User: A tryptophan sits in a loop at one end of this site, just past a strand of a dirigent protein from Chloridoideae grasses. How does this 64-residue minibinder meet it?

Target: MHLYLNQVASGTNPNPNQLVLLRPSDGLLGVTAVNDWSITTLPGANNKAVAKAQGLHMKASQTSNNWYLSFNIQFQDASFAGSTLNVMGIFPDNGEWSIIGGTGAFSMAQGIIKHNIIQDSDVQRIYELNIHAFCTNMTSGWVSNYETTCVD

Starting binder: MSDDPDKMTDEEFREWLAEQILRALRRFAAQFDASGSREPMTFNLNAITTRGHYKVQAVFQRLN

Predicted starting complex, target first:
């Protein structure tokens, strides 16, 4: 899947999609935020969300500006509506997030999300997401009509 | 080959997919062997990627 994650910061923005809950005085270890980021088929928060990245992110280093993140990609599109991918990772500028599980159409999913920042402003940050998910199972008998656990 | 993981070539993508298939097959082959099953069993892999949606199937069967 090729999608875009739209982070809309607070400040003068009337509709931010994250909230800082804790901000220690040095702005480092323990900064904690919750997120409800929109995921869209085209870049920008003005596009209809096909999914939401719902969870938390926090600074988990005494010295670096890296963020630990954990969120679910909850799909809202009719094809995967109500199904989730479970994501864990770190926020560097470019990198990889882990798909550690899923639900519904993505039950028993594993994989990776390659992410890149394609726009970074005072108001909005946009990540390009390249999502590679898979699931496996074993069923009795020969190849025939059967239900799949990742996508159909 | 590209060192940028977000810009996979067709060859890099095929290699990545093949690796995921092989890892899963090794696990399920061990499970099939340990099961002692006299019935055939079908391995199923479903993948969603930037280059498409793939289904891979293989049958494990004892011939003796």
């Amino acid at each position: 899947m090729h999608l875009y994650l739209n982070q809309v910061a607070s400040g003068t923005n009337p509709n931010p999609n994250q909230l800082v809950l804790l901000r220690p005085s040095d702005g480092l270890l323990g900064v904690t935020a919750v997120n409800d980021w929109s995921i869209t088929t085209l870049p920008g928060a003005n596009n209809k969300a096909v999914a939401k990245a719902q969870g938390l992110h926090m600074k988990a280093s005494q010295t670096s500006n890296n963020w630990y993140l954990s969120f679910n990609i909850q799909f809202q599109d009719a094809s995967f509506a109500g199904s989730t991918l479970n994501v864990m990772g770190i926020f560097p500028d470019n990198g990889e997030w882990s798909i550690i599980g899923g639900t519904g159409a993505f039950s028993m999913a594993q994989g990776i999300i390659k992410h890149n920042i394609i726009q970074d402003s005072d108001v909005q940050r946009i990540y390009e997401l390249n999502i590679h998910a898979f699931c496996t199972n074993m069923t009795s008998g020969w190849v025939s009509n059967y239900e799949t656990t990742c996508v159909d | 080959m590209s060192d940028d993981p977000d810009k996979m070539t067709d060859e890099e993508f095929r290699e990545w997919l093949a690796e995921q298939i092989l890892r899963a097959l090794r696990r399920f082959a061990a499970q099939f062997d340990a099961s002692g099953s006299r019935e055939p069993m079908t391995f199923n892999l479903n993948a969603i990627t930037t280059r498409g949606h793939y289904k891979v199937q293989a049958v494990f069967q004892r011939l003796n």

Expert: All structures and binding effects here are inferred by computation, not observed. Binder P40, V59 and Q61 gather around that tryptophan, target W142. The binder's first strand pairs with the target backbone from A133 to G141, while its helix covers target H132 to M138. Each mutant is built on the running best, initially this design, and compared with it.

User: What does F28→Q do?

Expert: F28, in the binder's helix, rests against target T136, N137 and M138. The substitution is predicted to be deleterious. No reliable pose emerges, but flexible glutamine probably covers this patch less well than a ring.

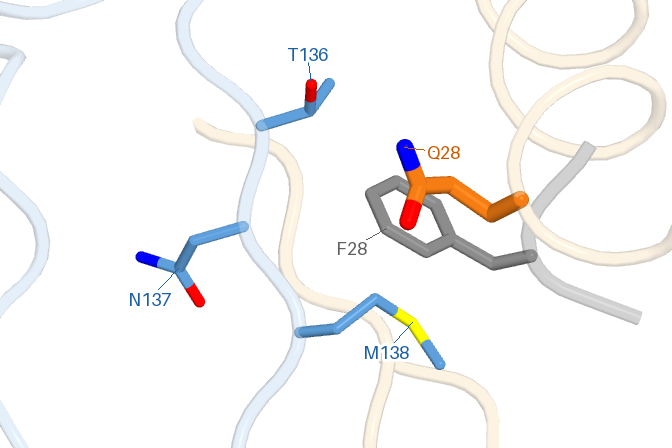
F28→Q beside target T136, N137 and M138, with the old side chain gray, the new one orange and target residues blue. These views use one predicted model apiece and draw its polar contacts as dashes; only those that persist from model to model count as bonds in the text.

User: And Q57→F?

Expert: Q57, on the binder's second strand, touches target V143. This mutant underperforms in silico. Its placement is uncertain, so contacts cannot explain why a hydrophobic ring fails to help beside a valine.

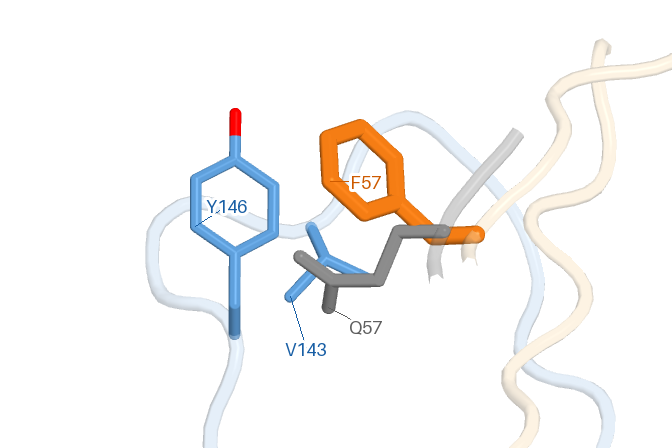
Q57→F with target V143 and Y146.

User: What about F28→L + K55→E?

Expert: F28 covers target T136 to M138, while K55, on the second strand, grazes target Y146. The pair is predicted to be strongly deleterious, with no dependable pose. Losing the ring, reversing the charge or both could be responsible.

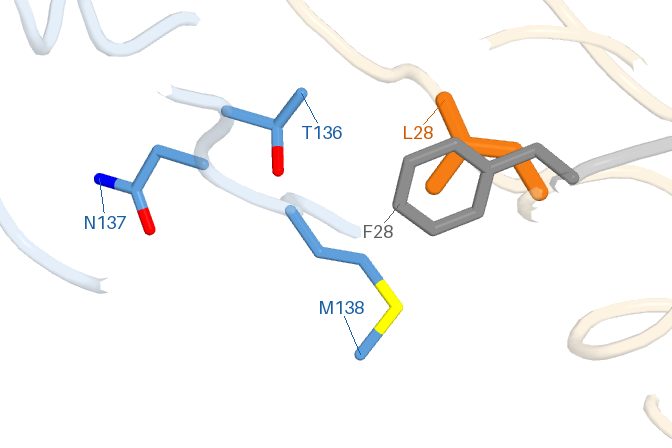
F28→L with target T136, N137 and M138.

User: How does Q20→E + Q57→H fare?

Expert: Helix residue Q20 lies against target F134, and Q57 against target V143. The mutant underperforms badly in silico and cannot be placed reliably. Partly burying a charge beside F134 may be costly, though the histidine could also contribute.

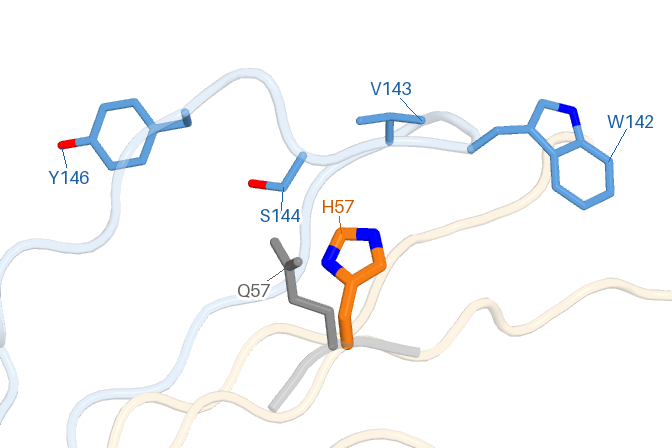
Q57→H with target W142, V143, S144 and Y146.

User: What happens with R27→P + I48→K?

Expert: R27, in the helix, hydrogen-bonds to target T136. I48, on the first strand, nestles among target M1, F106 and V151 and pairs with the backbone of A133. A large deleterious effect is predicted, without a trustworthy pose. Proline can break a helix, and lysine brings charge to a greasy patch, so either is a plausible cause.

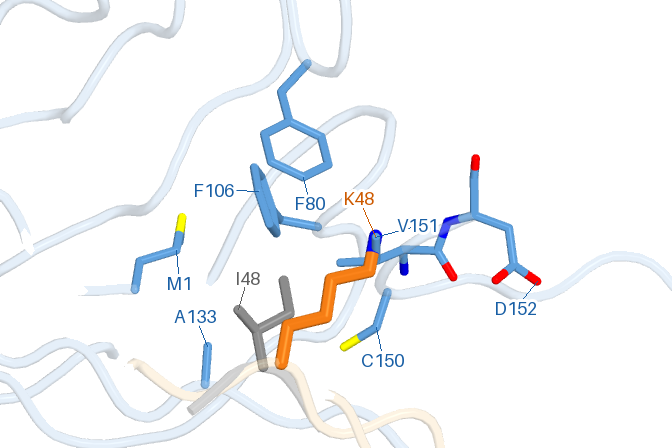
I48→K laid onto the earlier design's pose, with target residues including M1, F106, A133 and V151.

User: And K55→F?

Expert: K55 makes only glancing contact with target Y146. Phenylalanine underperforms in silico. With no settled pose, there is no evidence that the two rings stack, and the cause stays unclear.

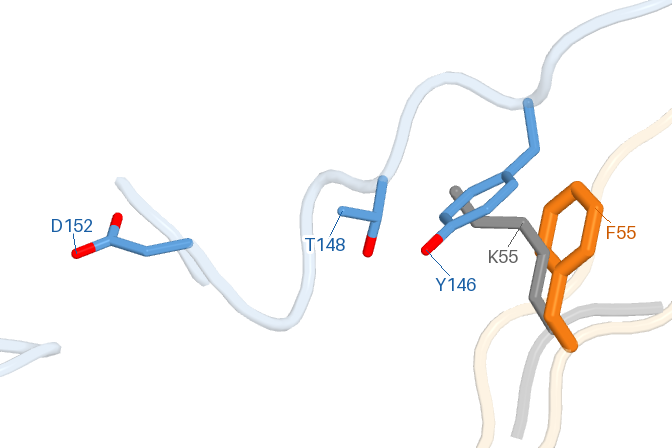
K55→F with target Y146, T148 and D152.

User: What about F28→Y + L45→M?

Expert: F28 sits on target T136, N137 and M138, and first-strand L45 also touches T136. The pair is predicted to be beneficial and becomes the running best. Y28 keeps the ring's contacts and adds hydrogen bonds to target T136 and the backbone of T136 and N137. M45 reaches target F134 as well as T136. Both the hydroxyl and the longer side chain may help, but neither is tested alone.

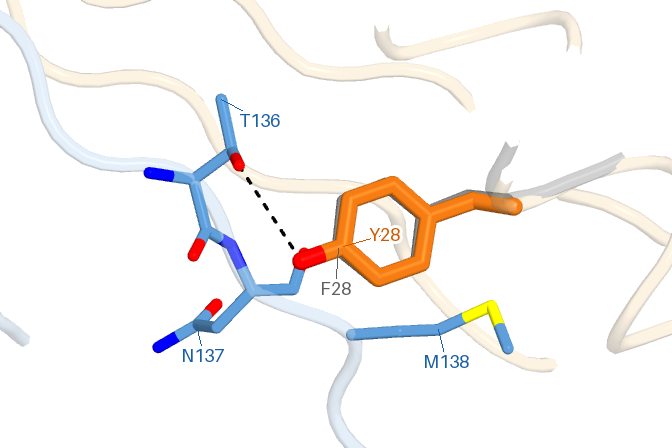
F28→Y with target T136, N137 and M138.

User: How does N46→E do?

Expert: N46, on the first strand, pairs with the backbone of target C135 and touches T149. The substitution is predicted to be severely deleterious, leaving the pose unresolved. Glutamate could make the same backbone bond, so its charge or length is the likelier problem.

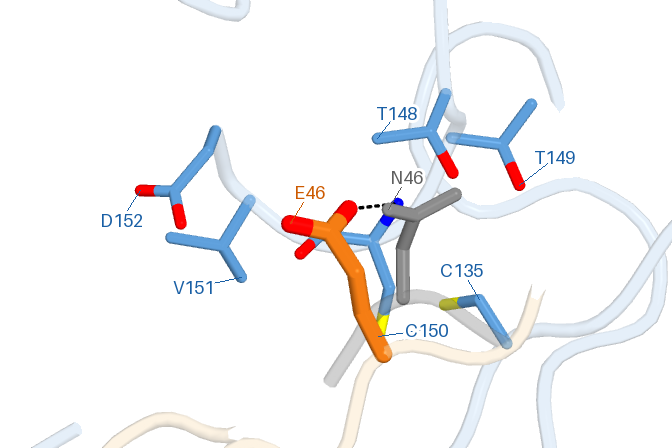
N46→E with target C135 and T148 through D152.

User: And F43→L?

Expert: F43, also on the first strand, leans on target T136. Leucine outperforms it in silico and is carried forward. L43 touches both T136 and M138, binder I21 and A24 now meet target F134, and Q20 hydrogen-bonds to target Q110. R27 loses its bond to T136, and Y28 its bonds to the target backbone. The smaller side chain may let the helix settle toward F134, outweighing those losses.

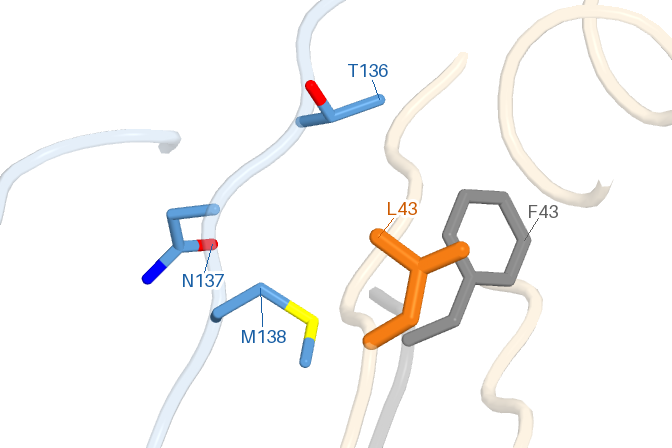
F43→L with target T136, N137 and M138.

User: What does H53→T do?

Expert: H53, on the second strand, has no consistent target contact. The change is predicted to be deleterious. T53 brushes target T148 and binder N44 gains a hydrogen bond to target N137, while binder M8 leaves target K114. These shifts offer no clear explanation.

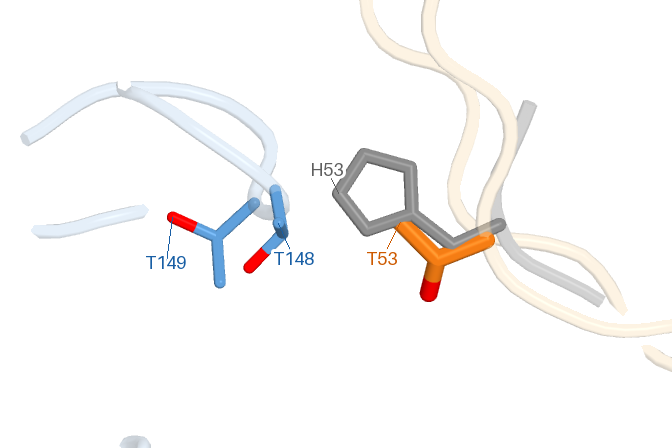
H53→T with target T148 and T149.

User: What about A24→V + L43→Q?

Expert: Helix residue A24 faces target F134, and L43 lies on target T136 and M138. In silico, the mutant underperforms by a wide margin and finds no convincing pose. Valine may crowd F134, or glutamine may suit the nonpolar contact poorly.

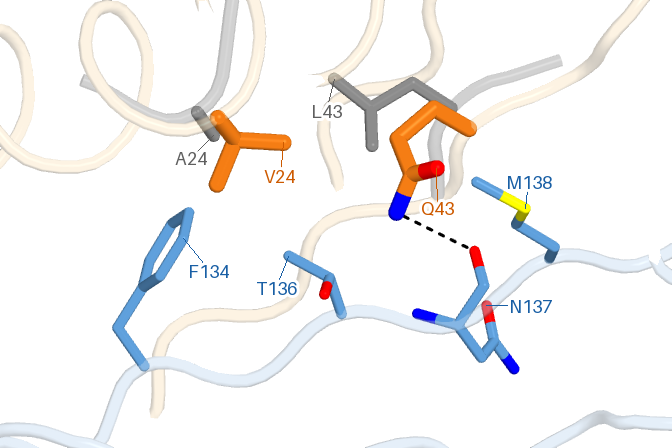
A24→V + L43→Q with target F134, T136, N137 and M138.

User: And D6→R?

Expert: D6, in the binder's opening loop, now only skims target K114 and N130. Arginine is predicted to be beneficial and joins the running best. R6 lies against target N116 and its backbone hydrogen-bonds to N130, although binder M8 loses contact with K114. Removing a negative charge near target E128 may be part of the gain.

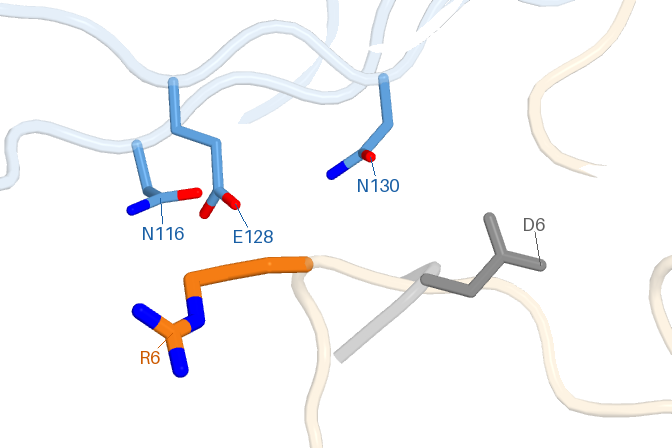
D6→R with target N116, E128 and N130, the old binder laid onto the new pose.

User: How does K7→D fare?

Expert: K7, in the same loop, scarcely reaches target K114 and N130. The mutant outperforms in silico, so D7 is kept. It touches N130 and hydrogen-bonds to target H132, where binder T50 trades its own hydrogen bond for packing. The short carboxylate probably anchors the loop, despite R6 losing its backbone bond and binder D4 approaching the like-charged target E128.

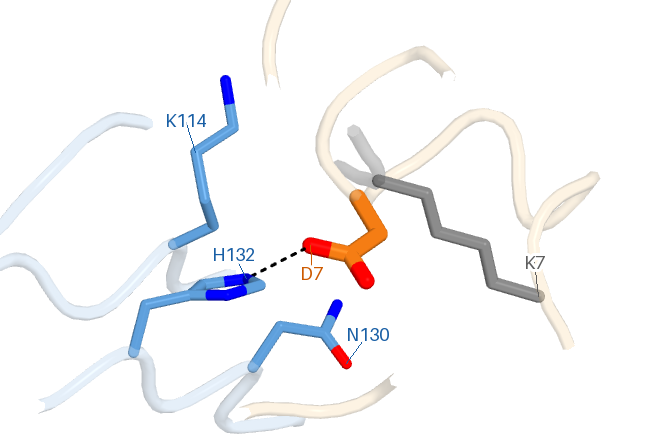
K7→D with target K114, N130 and H132.

User: What happens with L43→V?

Expert: L43 spans target T136 and M138. Valine is predicted to be deleterious. It only grazes target N137, and binder P40 and M41 lose packing along target T139 to G141, despite gains elsewhere. Valine seems too short for a space that phenylalanine may overfill.

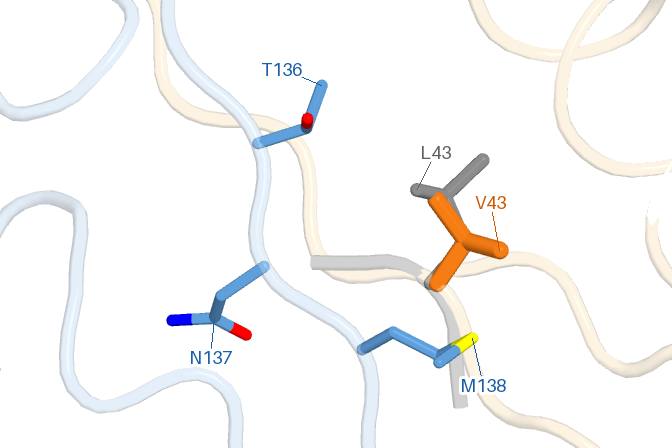
L43→V with target T136, N137 and M138.

User: And R6→P + M45→L?

Expert: R6 touches target N116 and now forms a salt bridge with E128, while M45 rests on target F134. Together the substitutions underperform in silico. P6 bonds through its backbone to target N130, and L45 touches target T136. Binder Y28 regains some contacts, but I21 and A24 leave F134. Uncovering that ring may be the cost, though proline's share cannot be separated.

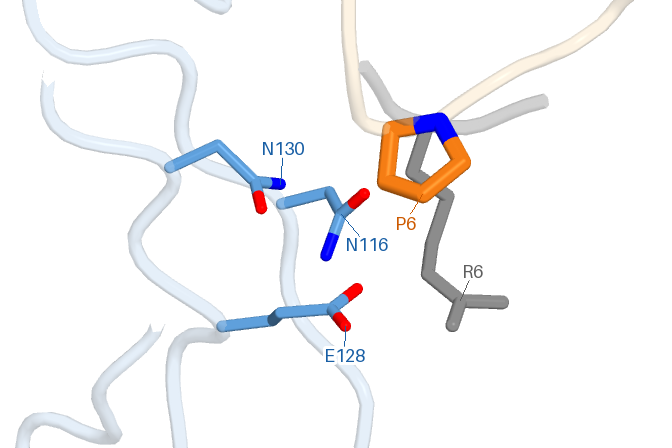
R6→P with target N116, E128 and N130.

User: What about R6→N?

Expert: R6 has its contact with target N116 and its salt bridge to E128. The substitution is predicted to be neutral, and R6 stays. N6 still touches N116, and its backbone bonds to target N130, suggesting that the salt bridge is replaceable.

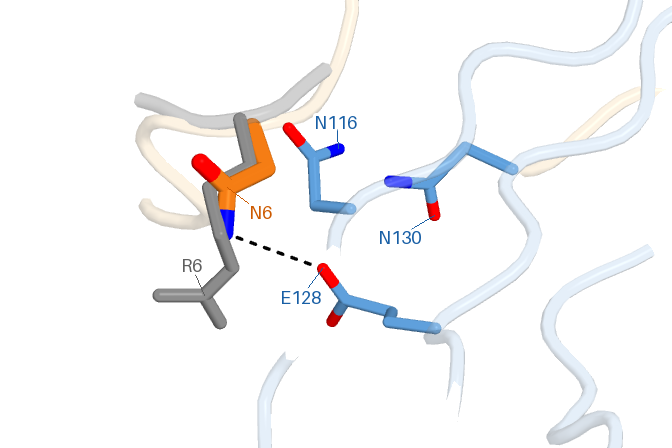
R6→N with target N116, E128 and N130.

User: Which design is best overall?

Expert: The one carrying D6→R + K7→D + F28→Y + F43→L + L45→M. It far outperforms the start in silico, with a confidently modelled interface.

Final binder: MSDDPRDMTDEEFREWLAEQILRALRRYAAQFDASGSREPMTLNMNAITTRGHYKVQAVFQRLN

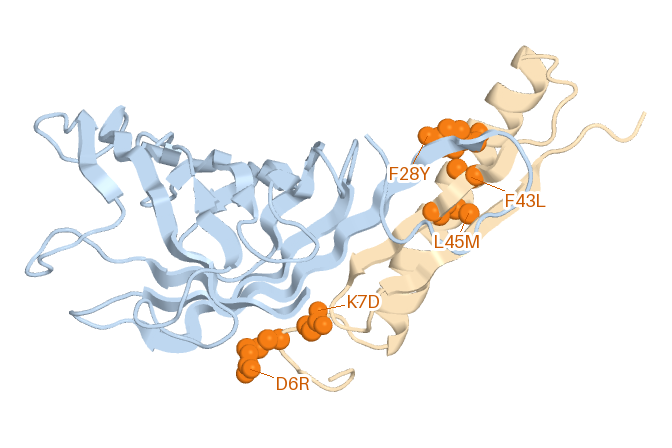
The final complex, with the target pale blue, the binder pale orange and side chains that differ from the start as orange spheres.

User: What does this target want from a binder?

Expert: The predictions favor a strand that pairs with the target backbone through binder T42, N44, N46 and I48. At one end, hydrophobic I48 meets target M1 and F106. At the other, P40, V59 and Q61 surround target W142.

Between them, the predictions favor closely fitted, largely nonpolar packing. Target T136 and M138 take a medium-sized leucine at binder position 43 and an aromatic ring at 28. Target F134 is covered by binder W16, Q20, I21, A24 and M45, with Y28 and M45 supported as a pair. In the binder's opening loop, aspartate at 7 suits target H132, and either arginine or asparagine serves at 6.

They argue against glutamine at binder position 28, valine at 43, threonine at 53, phenylalanine at 55 or 57, and especially glutamate at 46. Proline in the helix, charge at 20 or 48, bulk at 24 and a polar residue at 43 also look risky, though that evidence comes only from paired substitutions.